User: The target is a STAS/SEC14 domain-containing protein from Lysobacter.

Target sequence: MDAPKVPFEVTFQLSGKRLRAEISGVHDTWEVMLSRWMDIADEVRRRRPTQLLVVDRMAGNPMAPGDRQRFIAALIGQGLEGVRIAYVEAHDDRIPLAESVEILARERGYAVRVFGNEAAASVWLTYGEE

Starting nanobody, numbered sequentially: QVQLVESGGGSVQPGESLRLSCQASGRSISNFMMAWYRQAPGKQRELVARILSDGFERYGDSAWGRFTISRDNTRNTVYLQMTSLNVEDTAVYYCNGFDLGPVDVDSVPDYWGRGTQVTVSS

Modelled complex:
């Protein structure tokens, strides 16, 4: 029996002012990335957290460099602009690519940082500056 | 460029069904990520359903199990089949689309319809 192919799942947990989003899946594409981040933005608008902790466990290839700027542009006005965002990349070899998205997002005014582990992200959300 | 027009809203009693349509014009939506959102008075806009260009469906919590999104690219139309409606479903329903094609780096065109009112009351 072949398991159903689901491109991704996002699960949410709200604790105080922190919304935790955990992402998993095996088929990452530009559309899939846009879709899951729109799901996250939808939940942020609903719950109105001041902190967003994203734990990204997606498998598959990262999006092309040109898609990163399109992705950032698509998120403008979706409700993430006033939220402190920590992004945890589960795959160490993908951290440099995630940091390239961080740079572009920070240029657009987002309060975002990339981390290799959730503990460091949680500390930064609580105590970090900018 | 692209215009989205919703139809099929109206007043119904709890437990009844409605089918909303979103007709696109100007360009084909075959390479669009399409969605239905809703907004009740005094509430934030919330996702009802999203359908990817390959047909993969995502549902908001309030729609799960009761509503079905579908697309017909040959008619340039997206549908929302709503069943088992209740008073909490009363809202303006909006069609939304993201053009997945090549765009410049400073914008990603998304489009919104004007909305269609759905009212569920005894």
């Amino acid at each position: 029996m072949d398991a159903p192919k689901v491109p991704f799942e996002v699960t949410f947990q709200l604790s105080g002012k922190r919304l935790r989003a955990e992402i998993s899946g095996v088929h990452d594409t530009w559309e899939v990335m846009l879709s899951r981040w729109m799901d996250i933005a939808d939940e942020v608008r609903r719950r109105r957290p001041t902190q967003l902790l994203v734990v990204d466990r997606m498998a598959g290839n990262p999006m092309a460099p040109g898609d990163r700027q399109r992705f950032i542009a698509a998120l403008i006005g979706q409700g993430l602009e006033g939220v402190r965002i920590a992004y945890v990349e589960a795959h160490d070899d993908r951290i440099p690519l995630a940091e390239s998205v961080e740079i572009l997002a920070r240029e657009r005014g987002y309060a975002v940082r990339v981390f290799g582990n959730e503990a460091a992200a949680s500390v930064w959300l609580t105590y970090g500056e900018e | 460029q692209v215009q989205l027009v919703e139809s099929g809203g109206g007043s119904v009693q709890p437990g009844e069904s409605l089918r909303l349509s979103c007709q696109a014009s100007g360009r084909s939506i075959s390479n669009f990520m399409m969605a239905w959102y809703r907004q009740a008075p005094g509430k934030q806009r919330e996702l009802v359903a999203r359908i990817l260009s390959d047909g993969f469906e995502r549902y908001g919590d309030s729609a799960w199990g009761r509503f079905t999104i579908s697309r017909d690219n040959t008619r340039n139309t997206v549908y929302l089949q709503m069943t088992s409606l209740n008073v909490e479903d009363t809202a303006v329903y909006y069609c939304n689309g993201f053009d997945l094609g090549p765009v410049d780096v400073d914008s990603v065109p998304d489009y919104w319809g004007r909305g269609t009112q759905v009212t569920v009351s005894s």

Advisor: All structures and binding effects discussed here come from computational prediction rather than laboratory measurement.

User: Does the E57→T/D104→S variant retain less affinity than the starting nanobody?

Advisor: No, it is predicted to hold more, and it becomes the parent sequence. In CDR2, E57 has no stable contact, whereas T57 forms backbone-to-backbone hydrogen bonds with target loop residues P4 and V6. In CDR3, S104 only grazes target R70, where D104 has no lasting contact. Binder R50 also gains contact with target S35, and binder L52 with target V6. The backbone pairing is a plausible cause, but neither substitution is tested alone.

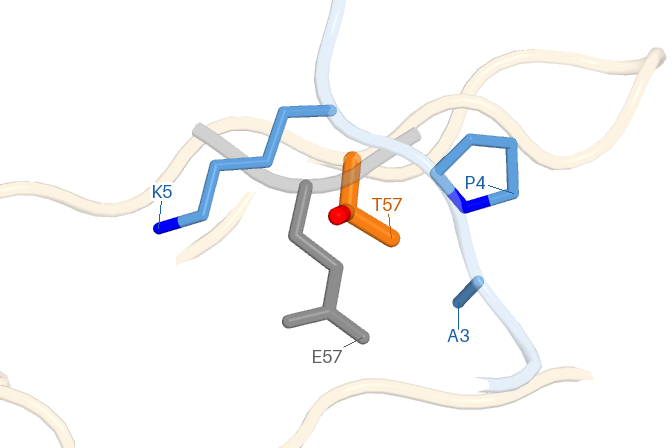
E57→T beside target A3, P4 and K5, with the old side chain gray, the new one orange and target residues blue. In every panel, a dashed line is a polar contact in that particular model; only those that persist from model to model count as bonds in the text.

User: Does V108→F weaken binding?

Advisor: Yes, in the prediction it does. V108 in CDR3 rests against target helix residues R70 and A74. The ring keeps those contacts and reaches target W30 and L34, but binder L100 loses its packing on W30. The larger residue may be competing with its neighbor for space.

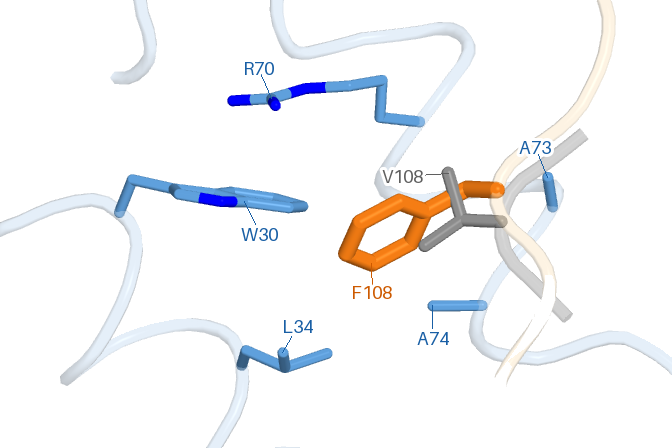
V108→F with target W30, L34, R70, A73 and A74.

User: Would the binder bind better or worse after D110→N?

Advisor: Neither, the modelled binding is similar, so D110 stays. This CDR3 aspartate hydrogen-bonds to target Q78, which asparagine hardly reaches, and binder V105 loses its contact with target R70. The hydrogen bond appears dispensable.

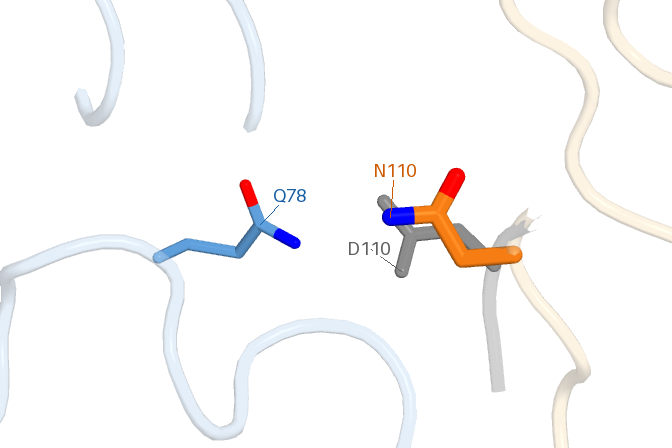
D110→N with target Q78.

User: Does V105→F/V108→P retain less affinity than the parent sequence?

Advisor: Yes, it is expected to retain less. Both CDR3 valines lie against target R70, with V108 also on A74, and neither replacement holds a stable contact. Binder P109 takes up target A73 and A74, but binder Y37 and L52 lose packing. A bulky ring and a rigid proline may reshape the loop, though their effects cannot be separated.

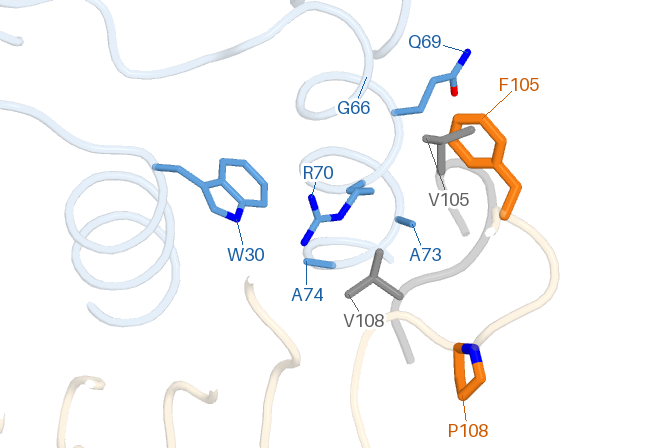
V105→F/V108→P with target W30, G66, Q69, R70, A73 and A74.

User: Does S53→T weaken binding?

Advisor: Yes, the predicted loss is large. S53 in CDR2 hydrogen-bonds to target E31 through both backbone and side chain. Threonine keeps this arrangement and adds packing on E31, but binder L52 loses target V6 and V32, and binder F56 loses target P4. The extra methyl group may nudge CDR2 out of position.

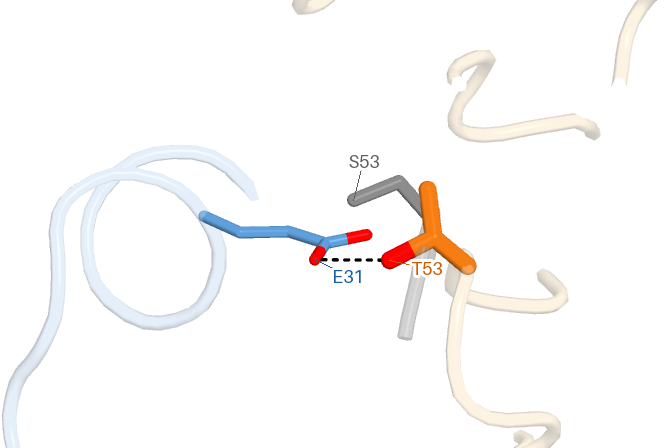
S53→T with target E31.

User: Would binding be better or worse after G55→A/L100→E?

Advisor: Much worse, according to the prediction. G55 in CDR2 brushes target A3 and P4, while alanine has no lasting contact. L100 in CDR3 packs against target W30 and E31, and its backbone hydrogen-bonds to target R70. Glutamate trades that bond for one to W30 and packs on target E31 and L34, placing like charges together. Binder S53 also loses its backbone bond to E31. Repulsion is a reasonable suspect, but G55→A may contribute.

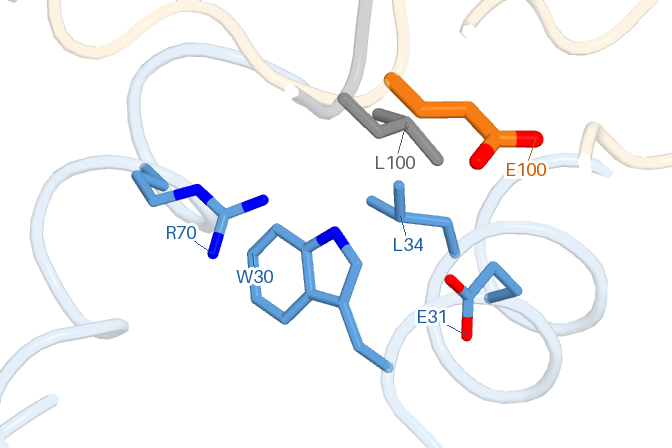
L100→E with target W30, E31, L34 and R70.

User: Does the R50→K variant retain less affinity?

Advisor: Yes, far less is predicted. R50 in CDR2 forms salt bridges with target D39 and D42 and contacts target S35. Lysine hydrogen-bonds to S35 and keeps the D39 bridge, but loses D42, while binder L52 and F56 shed packing. Arginine's broad charged tip probably spans the aspartates in a way lysine cannot.

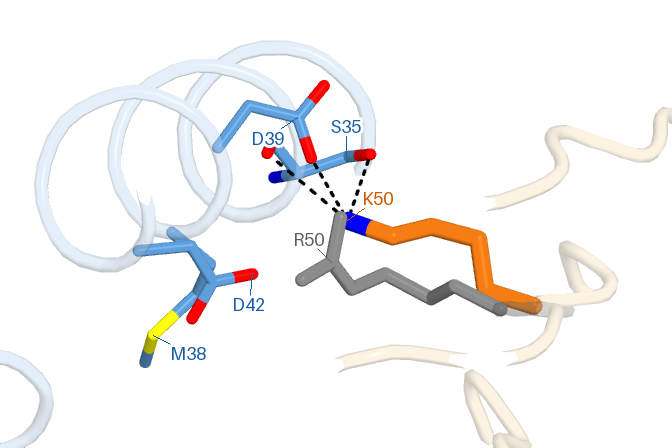
R50→K with target S35, M38, D39 and D42.

User: Does S104→R weaken binding?

Advisor: Yes, the computed binding is weaker. Serine and arginine alike only graze target R70, and binder R50 loses its packing on target S35. The local contacts do not explain the decline.

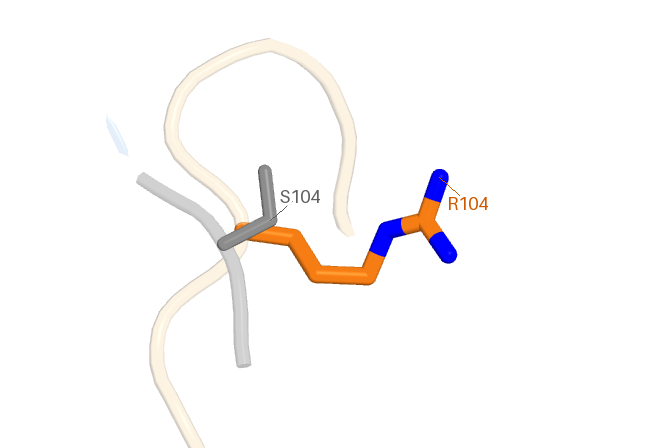
S104→R, with no target residue close enough to be drawn.

User: Would the binder fare better or worse with R58→K?

Advisor: Worse, by prediction. R58 in CDR2 packs on target V6 and D39 and forms a salt bridge with D39. Lysine preserves the bridge but loses V6, as do binder L52 and F56. Keeping the charge is apparently not enough.

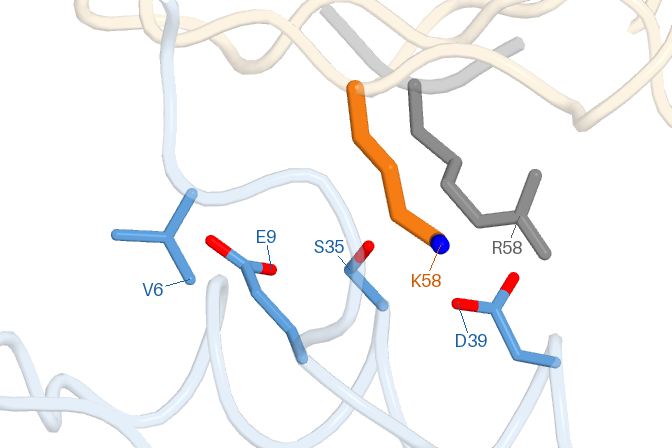
R58→K with target V6, E9, S35 and D39.

User: Does R58→F retain less affinity than the parent sequence?

Advisor: No, it is expected to retain about the same, and R58 stays. Phenylalanine gives up target V6 and the D39 salt bridge, packing instead on target F8, S35 and R36. Binder F56 shifts from target P4 and V6 to F8. Taken with the lysine result, this suggests that a broad, flat group matters more here than charge.

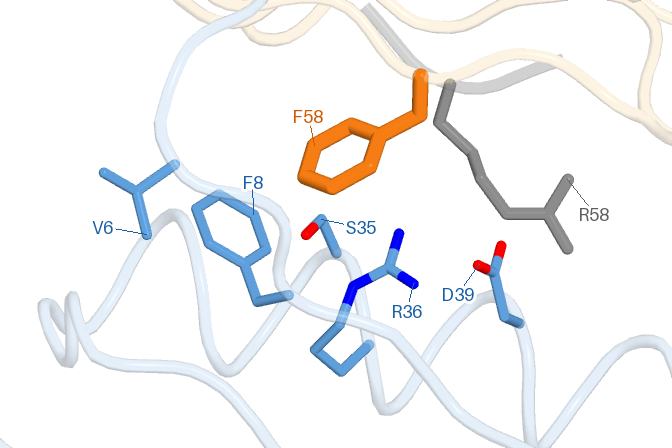
R58→F with target V6, F8, S35, R36 and D39.

User: Does L100→F weaken binding?

Advisor: Yes, the modelled binding is much weaker. The ring keeps leucine's packing on target W30 and E31 and adds L34, but the backbone hydrogen bond to target R70 disappears. Binder R50 also loses its hold on target S35. The site seems to need a particular shape, beyond a hydrophobic side chain.

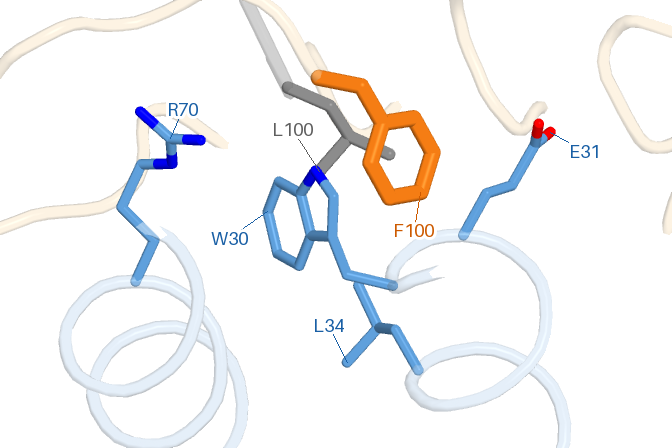
L100→F with target W30, E31, L34 and R70.

User: Is binding better or worse after S53→T/F98→L?

Advisor: Worse, the prediction indicates. T53 again keeps serine's bonds to target E31 and adds packing. F98 in CDR3 sits against target L34, M38 and A74, whereas leucine only skims L34 and A74. Yet the decline is smaller than with S53→T alone, which the contacts do not explain, so F98→L cannot be assigned a cost of its own.

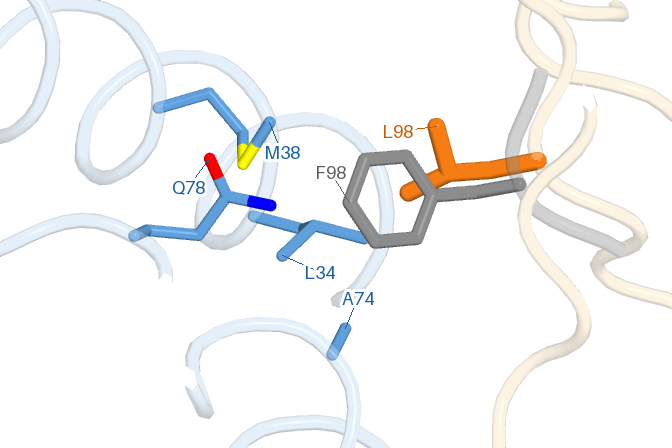
F98→L with target L34, M38, A74 and Q78.

User: Does S53→D/F98→I retain less affinity?

Advisor: Yes, it is predicted to retain far less. The modelled placement is too uncertain to describe any new contacts. Aspartate could repel target E31, serine's hydrogen-bond partner, and isoleucine might cover the hydrophobic patch less well than phenylalanine, but both ideas are conjecture.

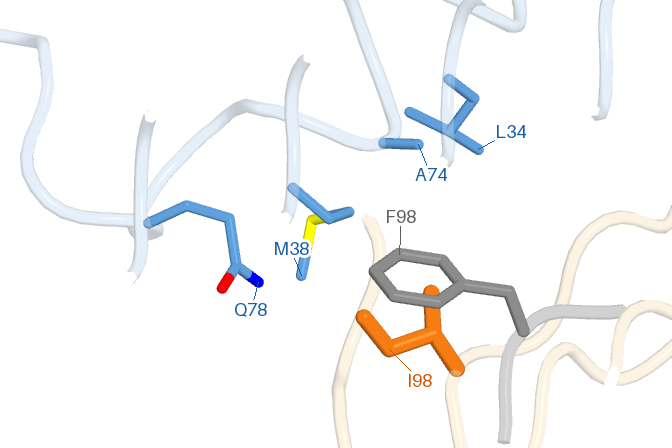
F98→I with target L34, M38, A74 and Q78.

User: Does L100→G weaken binding?

Advisor: Yes, the expected binding is weaker. Glycine makes only glancing contact with target W30 and R70, losing leucine's packing and backbone hydrogen bond. Binder L52 and F56 also lose contacts with the target's N-terminal loop. Every replacement tried at this position loses the R70 bond, so leucine may hold the backbone where that bond can form.

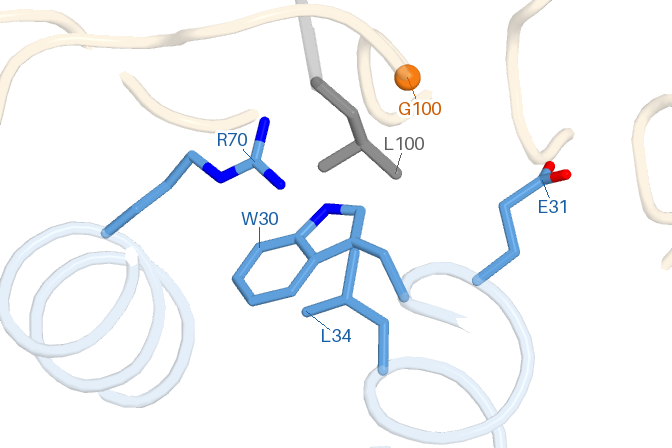
L100→G with target W30, E31, L34 and R70.

User: Would the binder bind better or worse after D54→T?

Advisor: Better, in the prediction, and the substitution is carried forward. Both aspartate and threonine at this CDR2 position only brush target E31, so no new contact accounts for the gain. Removing a negative charge near that glutamate may relieve repulsion.

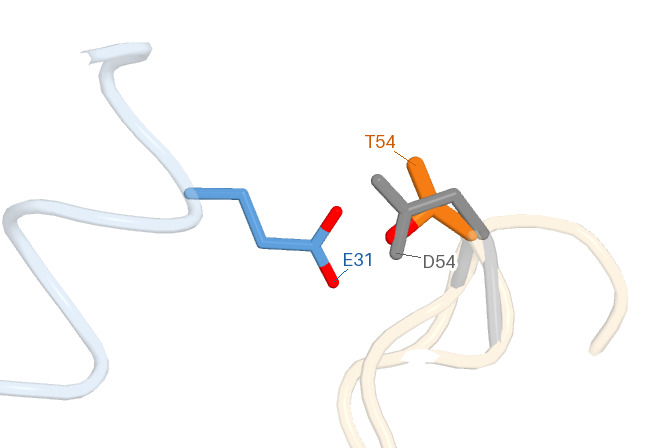
D54→T with target E31.

User: Which design is best overall?

Advisor: The one carrying D54→T/E57→T/D104→S. It is predicted to bind far better than the starting nanobody, with a confidently modelled interface.

Final sequence: QVQLVESGGGSVQPGESLRLSCQASGRSISNFMMAWYRQAPGKQRELVARILSTGFTRYGDSAWGRFTISRDNTRNTVYLQMTSLNVEDTAVYYCNGFDLGPVSVDSVPDYWGRGTQVTVSS

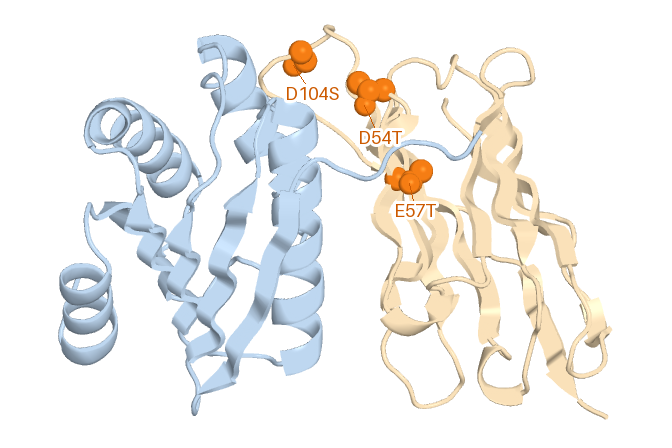
The whole final complex, with the target pale blue, the binder pale orange and side chains that differ from the start as orange spheres.

User: What does this target want from a binder?

Advisor: In CDR2, the predictions favor arginine at 50 to bridge target D39 and D42, and a small serine at 53 to hydrogen-bond with target E31. Binder L52 and F56 supply hydrophobic packing against the target's N-terminal loop, where T57 pairs backbone to backbone. Position 58 accepts arginine or phenylalanine, and neutral threonine is preferred to aspartate at 54.

In CDR3, they favor leucine at 100 against target W30 and E31, and compact valine at 108 against target R70, A73 and A74. Binder F98 and V105 add hydrophobic packing, though neither is varied alone, and D106 forms a salt bridge with target R108. Position 110 tolerates losing its charge.

The predictions argue against acidic side chains near target E31, lysine at binder positions 50 or 58, arginine at 104, extra bulk at 53, 100 or 108, and glycine at 100. Added local contacts tend not to help when neighboring residues lose theirs.